Designing a minibinder against a Burkholderiales pathogenicity locus protein

The binder covers a surface of this pathogenicity locus protein built from short helices and the loops between them. Two neighboring tryptophans form a hydrophobic patch, with a glycine-rich loop nearby and charged and polar side chains around the edges. All structures and changes in binding described here come from computation, not from measurement.

Target sequence: MFSQKSPTTSSSEYTAAIEDLQRIPGVGPSIAQDLYEQGWRRVDELKGVDPQALYQRQCELQGGHVDRCRLYVARCAVYFAESPHPDPEKLKWWNWKHGH

Starting binder sequence: RSLRDLIRRLRRRMNGRKAEYYFDMMEQLVDAIDRNDDDDDTSDALEVLFDILEDMVEEFDGDPEEMMQMLKDAIRSMIRKRR

The two are predicted to dock like this:
């Protein structure tokens, strides 16, 4: 069950979440806003999340197809969230085209 | 004519949040290609850049398709030169 709230949340809380989410490799303002709309507020909340589920959730919100790079970025994002000392090569989100 | 120059020229023809998203992704890939002395990583970045252009043509109903096709052709030539 999803609790859908129209936040009357202050703009500072929104700004803080967007800034934190943009720490993820490949995530700019547009993807950070998408993640916020999915309900994510901080990078560490992505620990243990299935990247395919992130991609599928975005498809559901948009009501259709989402570009392939969103899956690559999602795979990299979960790795980033789970790795206190990430391998620099694995932060190259385009390397996640083939599923690693 | 560098990929960066062609992408910047395309960027001037397109507006909107989705366009800015695609150009942000493309700029990251071009930066990686410019810094890269590993042929395998460069090839992966070029392939993803090509995929982005394919998605953009479909998303923006082909406008400006001619410039996107020029970029796709340049990318394919670079991939063929690397094997």
């Amino acid at each position: 069950m999803f609790s859908q709230k129209s936040p009357t949340t202050s703009s500072s809380e929104y700004t803080a979440a967007i800034e934190d989410l943009q720490r993820i490799p490949g995530v700019g303002p547009s993807i950070a806003q998408d993640l916020y709309e999915q309900g994510w507020r901080r990078v560490d909340e992505l620990k243990g999340v299935d990247p395919q589920a992130l991609y599928q959730r975005q498809c559901e919100l948009q009501g259709g197809h989402v570009d392939r790079c969103r899956l690559y970025v999602a795979r990299c994002a979960v790795y980033f969230a789970e790795s206190p000392h990430p391998d620099p090569e694995k932060l190259k989100w385009w390397n996640w085209k083939h599923g690693h | 004519r560098s990929l960066r120059d062609l992408i910047r020229r395309l960027r001037r023809r397109m507006n909107g949040r989705k366009a800015e998203y695609y150009f942000d992704m493309m700029e990251q890939l071009v930066d990686a290609i410019d810094r890269n002395d590993d042929d395998d990583d460069t090839s992966d970045a070029l392939e993803v850049l090509f995929d982005i252009l394919e998605d953009m043509v479909e998303e923006f109903d082909g406008d400006p398709e001619e410039m996107m096709q020029m970029l796709k052709d340049a990318i394919r030539s670079m991939i063929r030169k690397r094997r």

The 83-residue binder meets the target with its second and third helices. Helix 2 runs from the target's Ser30 and Asp34 to its Trp93 and Trp94, while helix 3 passes from those tryptophans toward the target's Asp67 and Arg68. Each design makes its edits in the binder, starting from the best design so far.

The first design is Y22R/V48W. Binder Tyr22, on helix 2, rests against target Asp67, and binder Val48, on helix 3, nestles among the target's Tyr72, Trp93, Trp94 and Lys97. Predicted binding is much weaker. The binder cannot be placed reliably, so there are no new contacts to read. Tryptophan may be too large for the space valine fills, though the arginine could also contribute.

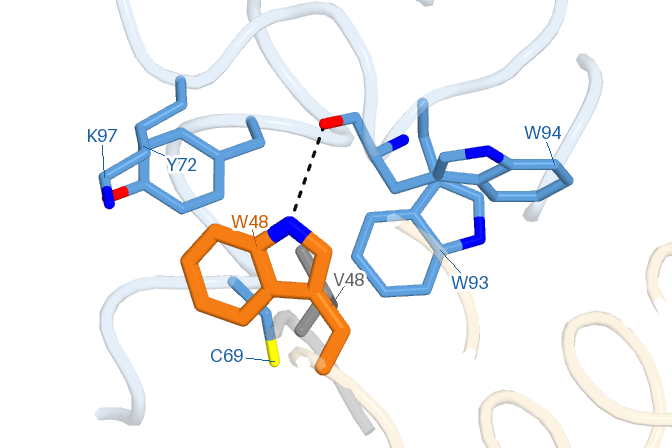
V48W near target Cys69, Tyr72, Trp93, Trp94 and Lys97, with the old side chain in gray, the new one in orange and target residues in blue. In every panel, a dashed line is a polar contact in that particular model; the description keeps to bonds found in a majority of the models.

D41L/D44A replaces two acids on helix 3. Binder Asp41 forms a salt bridge with target Lys92 and a hydrogen bond with Trp94, and lies near the like-charged Glu89. Binder Asp44 only grazes target Trp94 and Asn95. The result is much weaker predicted binding. Neither new side chain makes more than glancing contact, and binder Arg17 loses its salt bridge to target Asp34. This edge of the site may prefer side chains that can form hydrogen bonds.

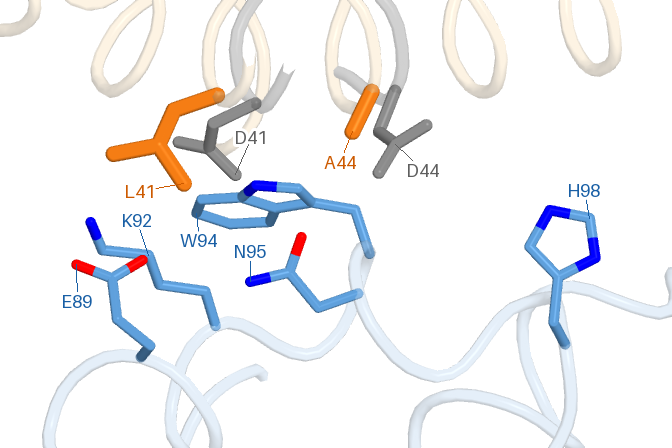
D41L and D44A with target Glu89, Lys92, Trp94, Asn95 and His98.

In L29P/D51S, the binder's Leu29 starts out against both target tryptophans, and its Asp51 pairs with target Arg68 and Lys97. Binding is predicted to be far weaker. Pro29 reaches only Trp94, and Ser51 has no stable partner. Proline lacks the backbone hydrogen that a helix relies on, so it may distort helix 2, but that cost cannot be separated from the loss of the charge.

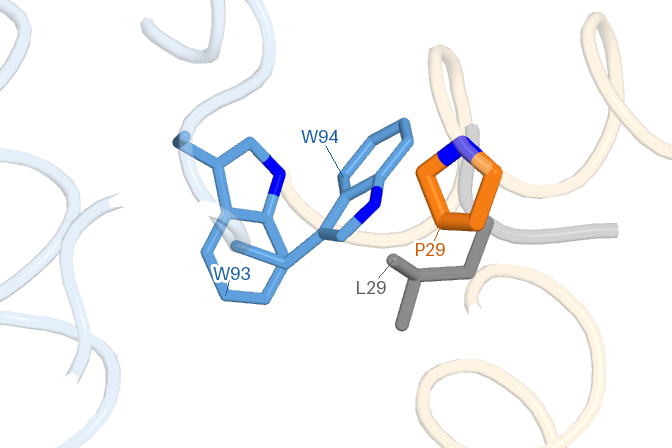
L29P beside target Trp93 and Trp94.

R17T/E54H changes a charged residue on each helix. Binder Arg17 hydrogen-bonds to the target's Ser30 backbone and Gln33 and pairs with its Asp34, while binder Glu54 pairs with target Arg68. Predicted binding comes out much weaker. Neither replacement holds on to the target. Threonine is probably too short to reach the polar cluster that arginine spans.

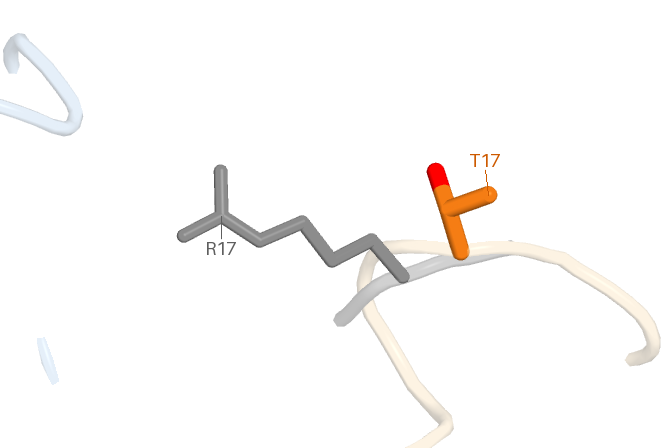
R17T, with the old binder laid onto the new pose and no target residue near enough to draw.

Next comes Q28L/E47D. Binder Gln28 makes a hydrogen bond to target Trp93, and binder Glu47 makes a salt bridge to target Lys97. This design is far weaker in predicted binding. Leu28 finds no lasting contact, and Asp47 hardly reaches the lysine. Both losses plausibly matter: the leucine side chain cannot hydrogen-bond, and aspartate carries glutamate's charge on an arm one carbon shorter.

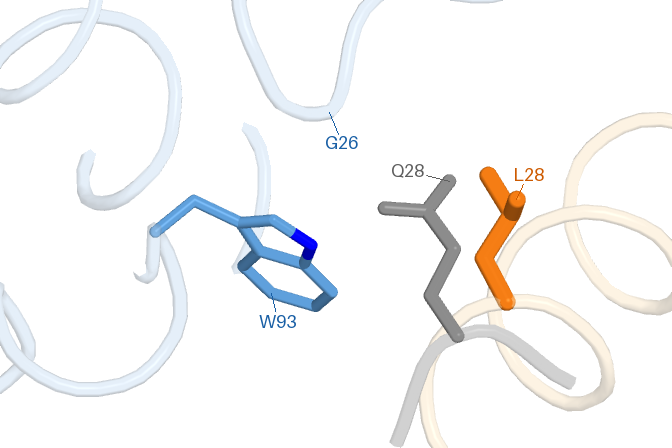
Q28L with target Gly26 and Trp93.

R17N/D51E edits the binder arginine that engages target Ser30, Gln33 and Asp34, along with the binder aspartate between target Arg68 and Lys97. Predicted binding is weaker. Asn17 merely brushes Ser30. Glu51 keeps the bridge to Lys97 and gains a hydrogen bond and packing with target Tyr72, but leaves Arg68. The new contacts apparently do not repay those given up.

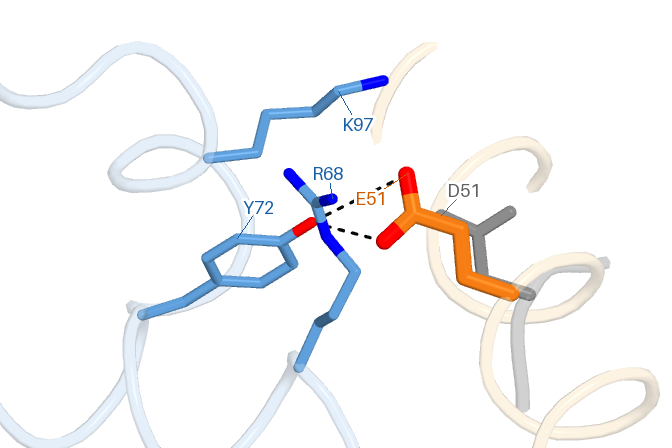
D51E among target Arg68, Tyr72 and Lys97.

A45S/E54P falls on helix 3, where the binder's Ala45 touches target Trp94 and its Glu54 pairs with target Arg68. Predicted binding is about the same, and the starting binder remains the best design so far. Ser45 still lies against Trp94, while Pro54 makes no consistent contact. Serine seems small enough to stand in for alanine, and the Glu54 salt bridge looks dispensable. That points to Arg17 as the likelier loss in R17T/E54H.

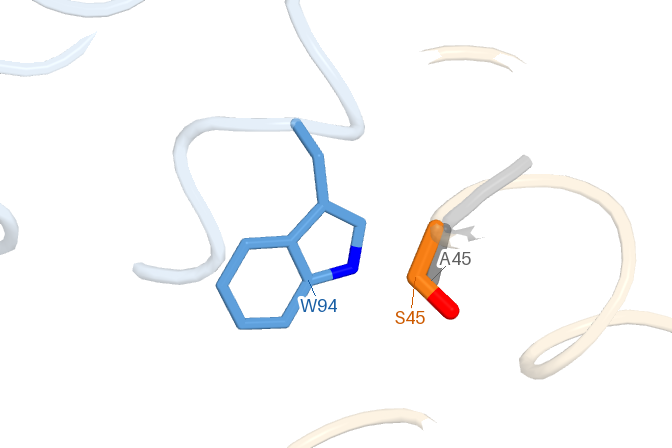
A45S next to target Trp94.

K18R/D51S alters binder Lys18, which skims target Gln62, and binder Asp51, the partner of target Arg68 and Lys97. Here the prediction is for weaker binding. Arg18 only grazes target His65, and Ser51 only grazes target Asp67. Binder Tyr21 also trades its contacts with Asp67 for contacts with Gln62. Either the missing salt bridges or this rearrangement could be responsible.

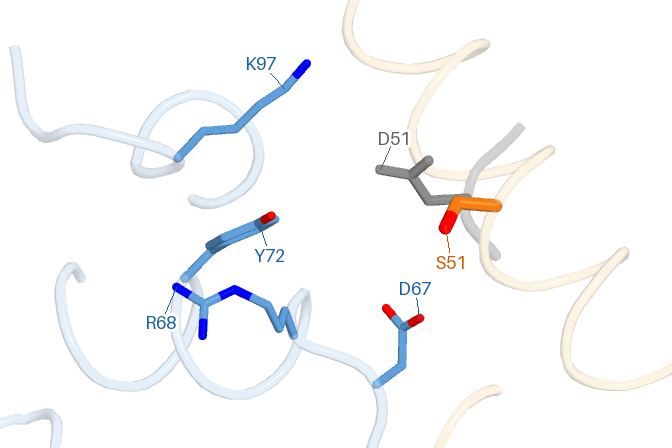
D51S with target Asp67, Arg68, Tyr72 and Lys97.

K18E/L29I reverses the charge of the binder lysine near target Gln62 and reshapes the binder leucine that lies on target Trp93 and Trp94. Predicted binding weakens. Ile29 still touches both rings, and Glu18 has no regular target contact. Binder Arg17, however, loses its bonds to target Gln33 and Asp34, and binder Glu47 loses its salt bridge. The new acid may distract the neighboring arginine, or isoleucine's branch near the backbone may suit the helix less well.

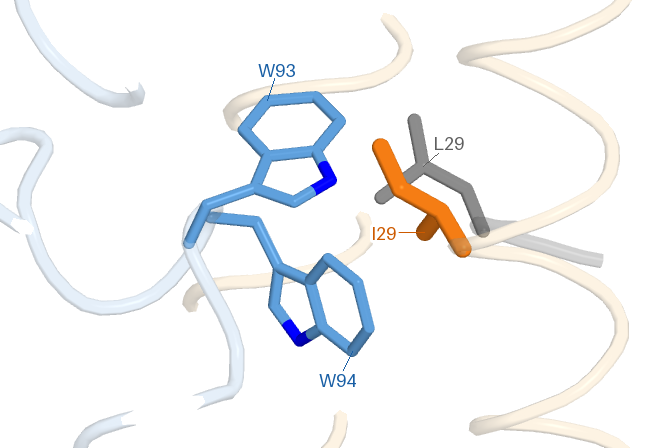
L29I beside target Trp93 and Trp94.

In M25L/P64N, binder Met25 on helix 2 leans on target Trp93, while binder Pro64 sits in a loop with no lasting target contact. Predicted binding is stronger, and this becomes the best design so far, with both edits carried forward. Leu25 keeps the Trp93 contact, and Asn64 stays off the target. Binder Gln28 gains packing and a hydrogen bond at target Gly26, while the binder's Val48 and Asp51 give up some contacts. Leucine may offer similar hydrophobic surface with less flexibility than methionine, but the contacts do not show which edit helps.

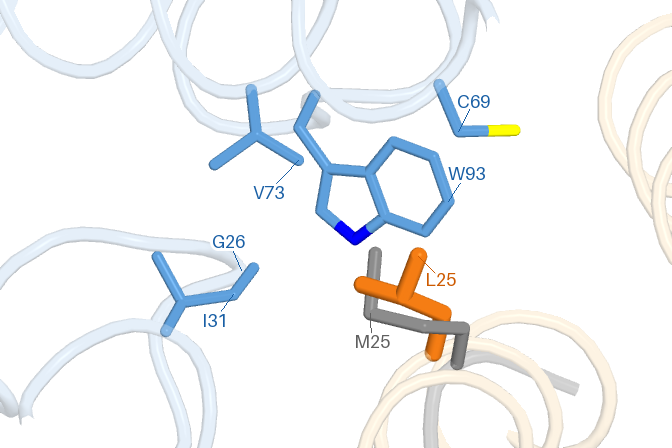
M25L with target Gly26, Ile31, Cys69, Val73 and Trp93.

Q28F/A45D replaces binder Gln28, now hydrogen-bonded to target Gly26 and Trp93, and binder Ala45, which faces target Trp94. Compared with the best design so far, predicted binding is weaker. Phe28 lies against target Pro25 and Gly26, and Asp45 touches and hydrogen-bonds to Trp94. Meanwhile the glutamine's bonds are gone, and the binder's Leu29 and Val48 both come away from Trp93. The larger side chains may make their own contacts at the expense of the central packing.

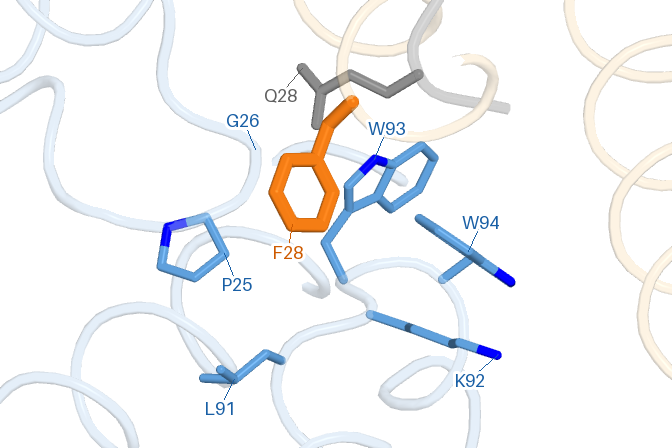
Q28F with target Pro25, Gly26, Leu91, Lys92, Trp93 and Trp94.

D24F/D41S exchanges an aspartate on each helix. Binder Asp24 scarcely meets target Gly28, Pro29 and Ser30, and binder Asp41 pairs with target Lys92 while sitting near Glu89. Binding is predicted to be stronger, so both edits join the best design so far. Phe24 lies along the target's Gly26, Val27 and Gly28, where the glycines leave backbone open to a flat ring. Ser41 hydrogen-bonds to target Trp94 and Asn95, and binder Asp44 gains a bond to target His98, although binder Asp51 loses its bridge to Lys97. Like the earlier leucine, serine removes the repulsion from Glu89, but it also stays polar. Either edit, or both, may account for the gain.

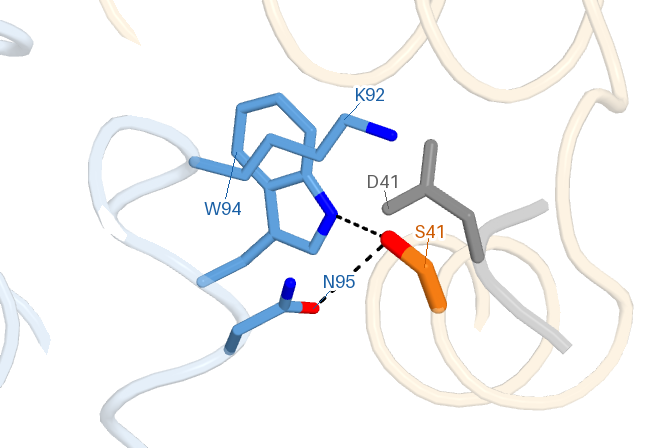
D41S with target Lys92, Trp94 and Asn95.

Y21N/Y22F changes adjacent tyrosines on helix 2. Binder Tyr21 fits against target Ile31, Asp67 and Arg70 and hydrogen-bonds to Asp67, which binder Tyr22 now only brushes. Predicted binding becomes much weaker. Asn21 keeps Ile31 and bonds to target Ser30 and Asp34, but no longer reaches Asp67 or Arg70. Phe22 is as marginal as its predecessor, so the loss of the ring at position 21 is the likelier cause.

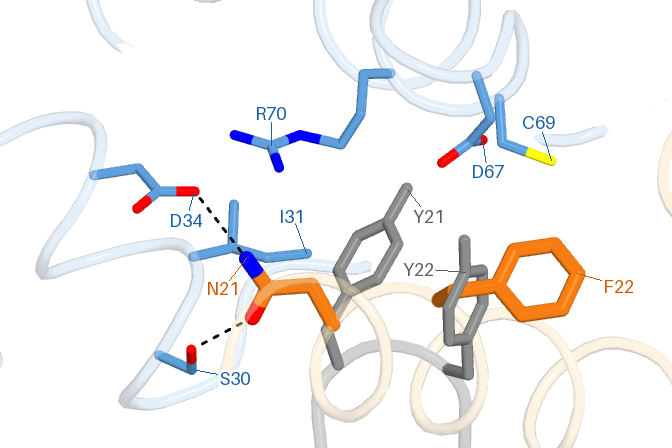
Y21N and Y22F with target Ser30, Ile31, Asp34, Asp67, Cys69 and Arg70.

E20Q/L25A edits binder Glu20, at the fringe of target Pro29 and Ser30, and binder Leu25, which now touches target Gly26 as well as Trp93. Much weaker predicted binding follows. Gln20 has no stable contact, and Ala25 retains Trp93 but loses Gly26. Alanine probably leaves a gap that leucine or methionine can fill, though the lost charge may play a part.

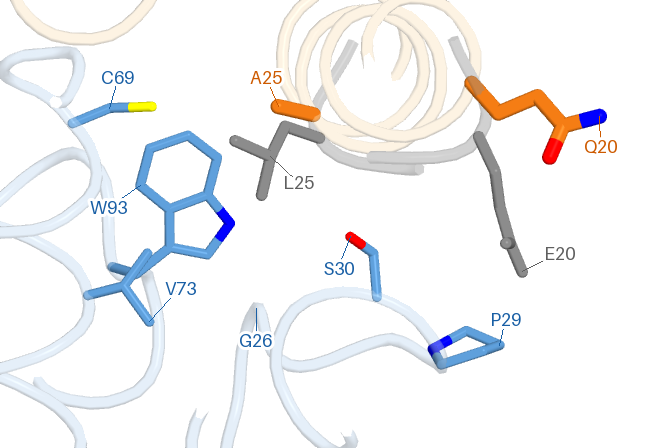
L25A and E20Q with target Gly26, Pro29, Ser30, Cys69, Val73 and Trp93.

L29Y/E47D acts on the binder leucine that spans target Trp93 and Trp94 and the binder glutamate paired with target Lys97. Predicted binding is far weaker. Tyr29 contacts only Trp94, Asp47 again makes little contact with the lysine, and binder Ser41 loses its hydrogen bonds to target Trp94 and Asn95. The bulky ring may disturb the fit around the tryptophans, adding to the cost of the shorter acid.

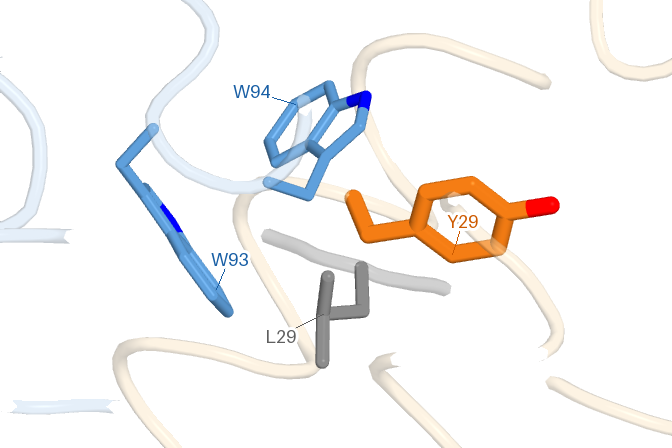
L29Y beside target Trp93 and Trp94.

R17Q/F24I replaces binder Arg17, bonded to target Ser30, Gln33 and Asp34, and binder Phe24, which covers the target loop from Gly26 to Gly28. The design has weaker predicted binding. Gln17 just grazes Gln33, and Ile24 just grazes target Pro29. Glutamine has no charge to offer Asp34, and branched isoleucine presumably covers the loop less well than a flat ring.

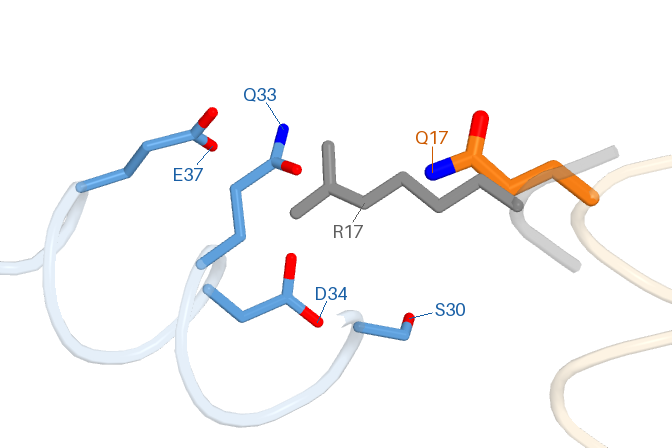
R17Q with target Ser30, Gln33, Asp34 and Glu37.

The best design overall carries D24F/M25L/D41S/P64N. Its predicted binding is much stronger than that of the starting binder, and its interface is modelled with confidence.

Final binder sequence: RSLRDLIRRLRRRMNGRKAEYYFFLMEQLVDAIDRNDDDDSTSDALEVLFDILEDMVEEFDGDNEEMMQMLKDAIRSMIRKRR

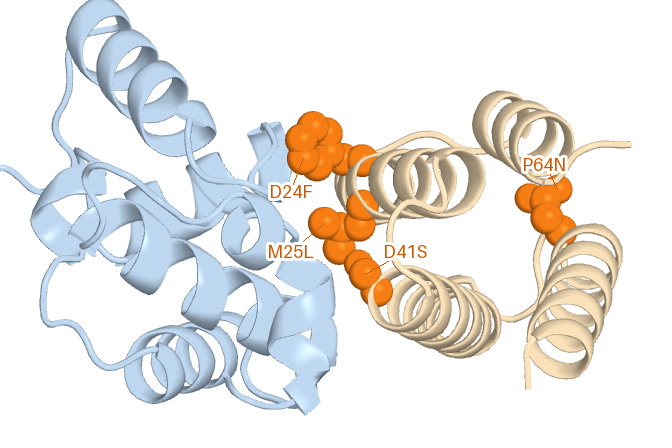
The whole final complex, with the target in pale blue, the binder in pale orange and the side chains that differ from the start as orange spheres.

The predictions favor a binder that fits closely around target Trp93 and Trp94, although paired edits make each position's role an inference. That means leucines at binder positions 25 and 29, valine at 48 and a small, uncharged residue at 45. Binder Ala32 on target Trp94 and binder Ile52 on target Cys69 complete the packing, with alternatives untested. Alongside this core, the predictions favor aromatic rings: tyrosine at binder position 21 for target Ile31, Asp67 and Arg70, and phenylalanine at 24 for the glycine-rich loop.

Around the rim, the favored binder residues are polar and have the reach to meet their partners: Arg17 for target Ser30, Gln33 and Asp34, Gln28 for target Trp93, Ser41 for target Trp94 and Asn95, Asp44 for target His98, and Glu47 for target Lys97. Binder Asp51 seems worth keeping, since every design that replaces it has weaker predicted binding, though the final contacts do not explain why. The predictions argue against crowding or hollowing out the packing at the tryptophans, placing proline at binder position 29, putting hydrophobic side chains at 28 or 41, and shortening those at 17, 21 or 47.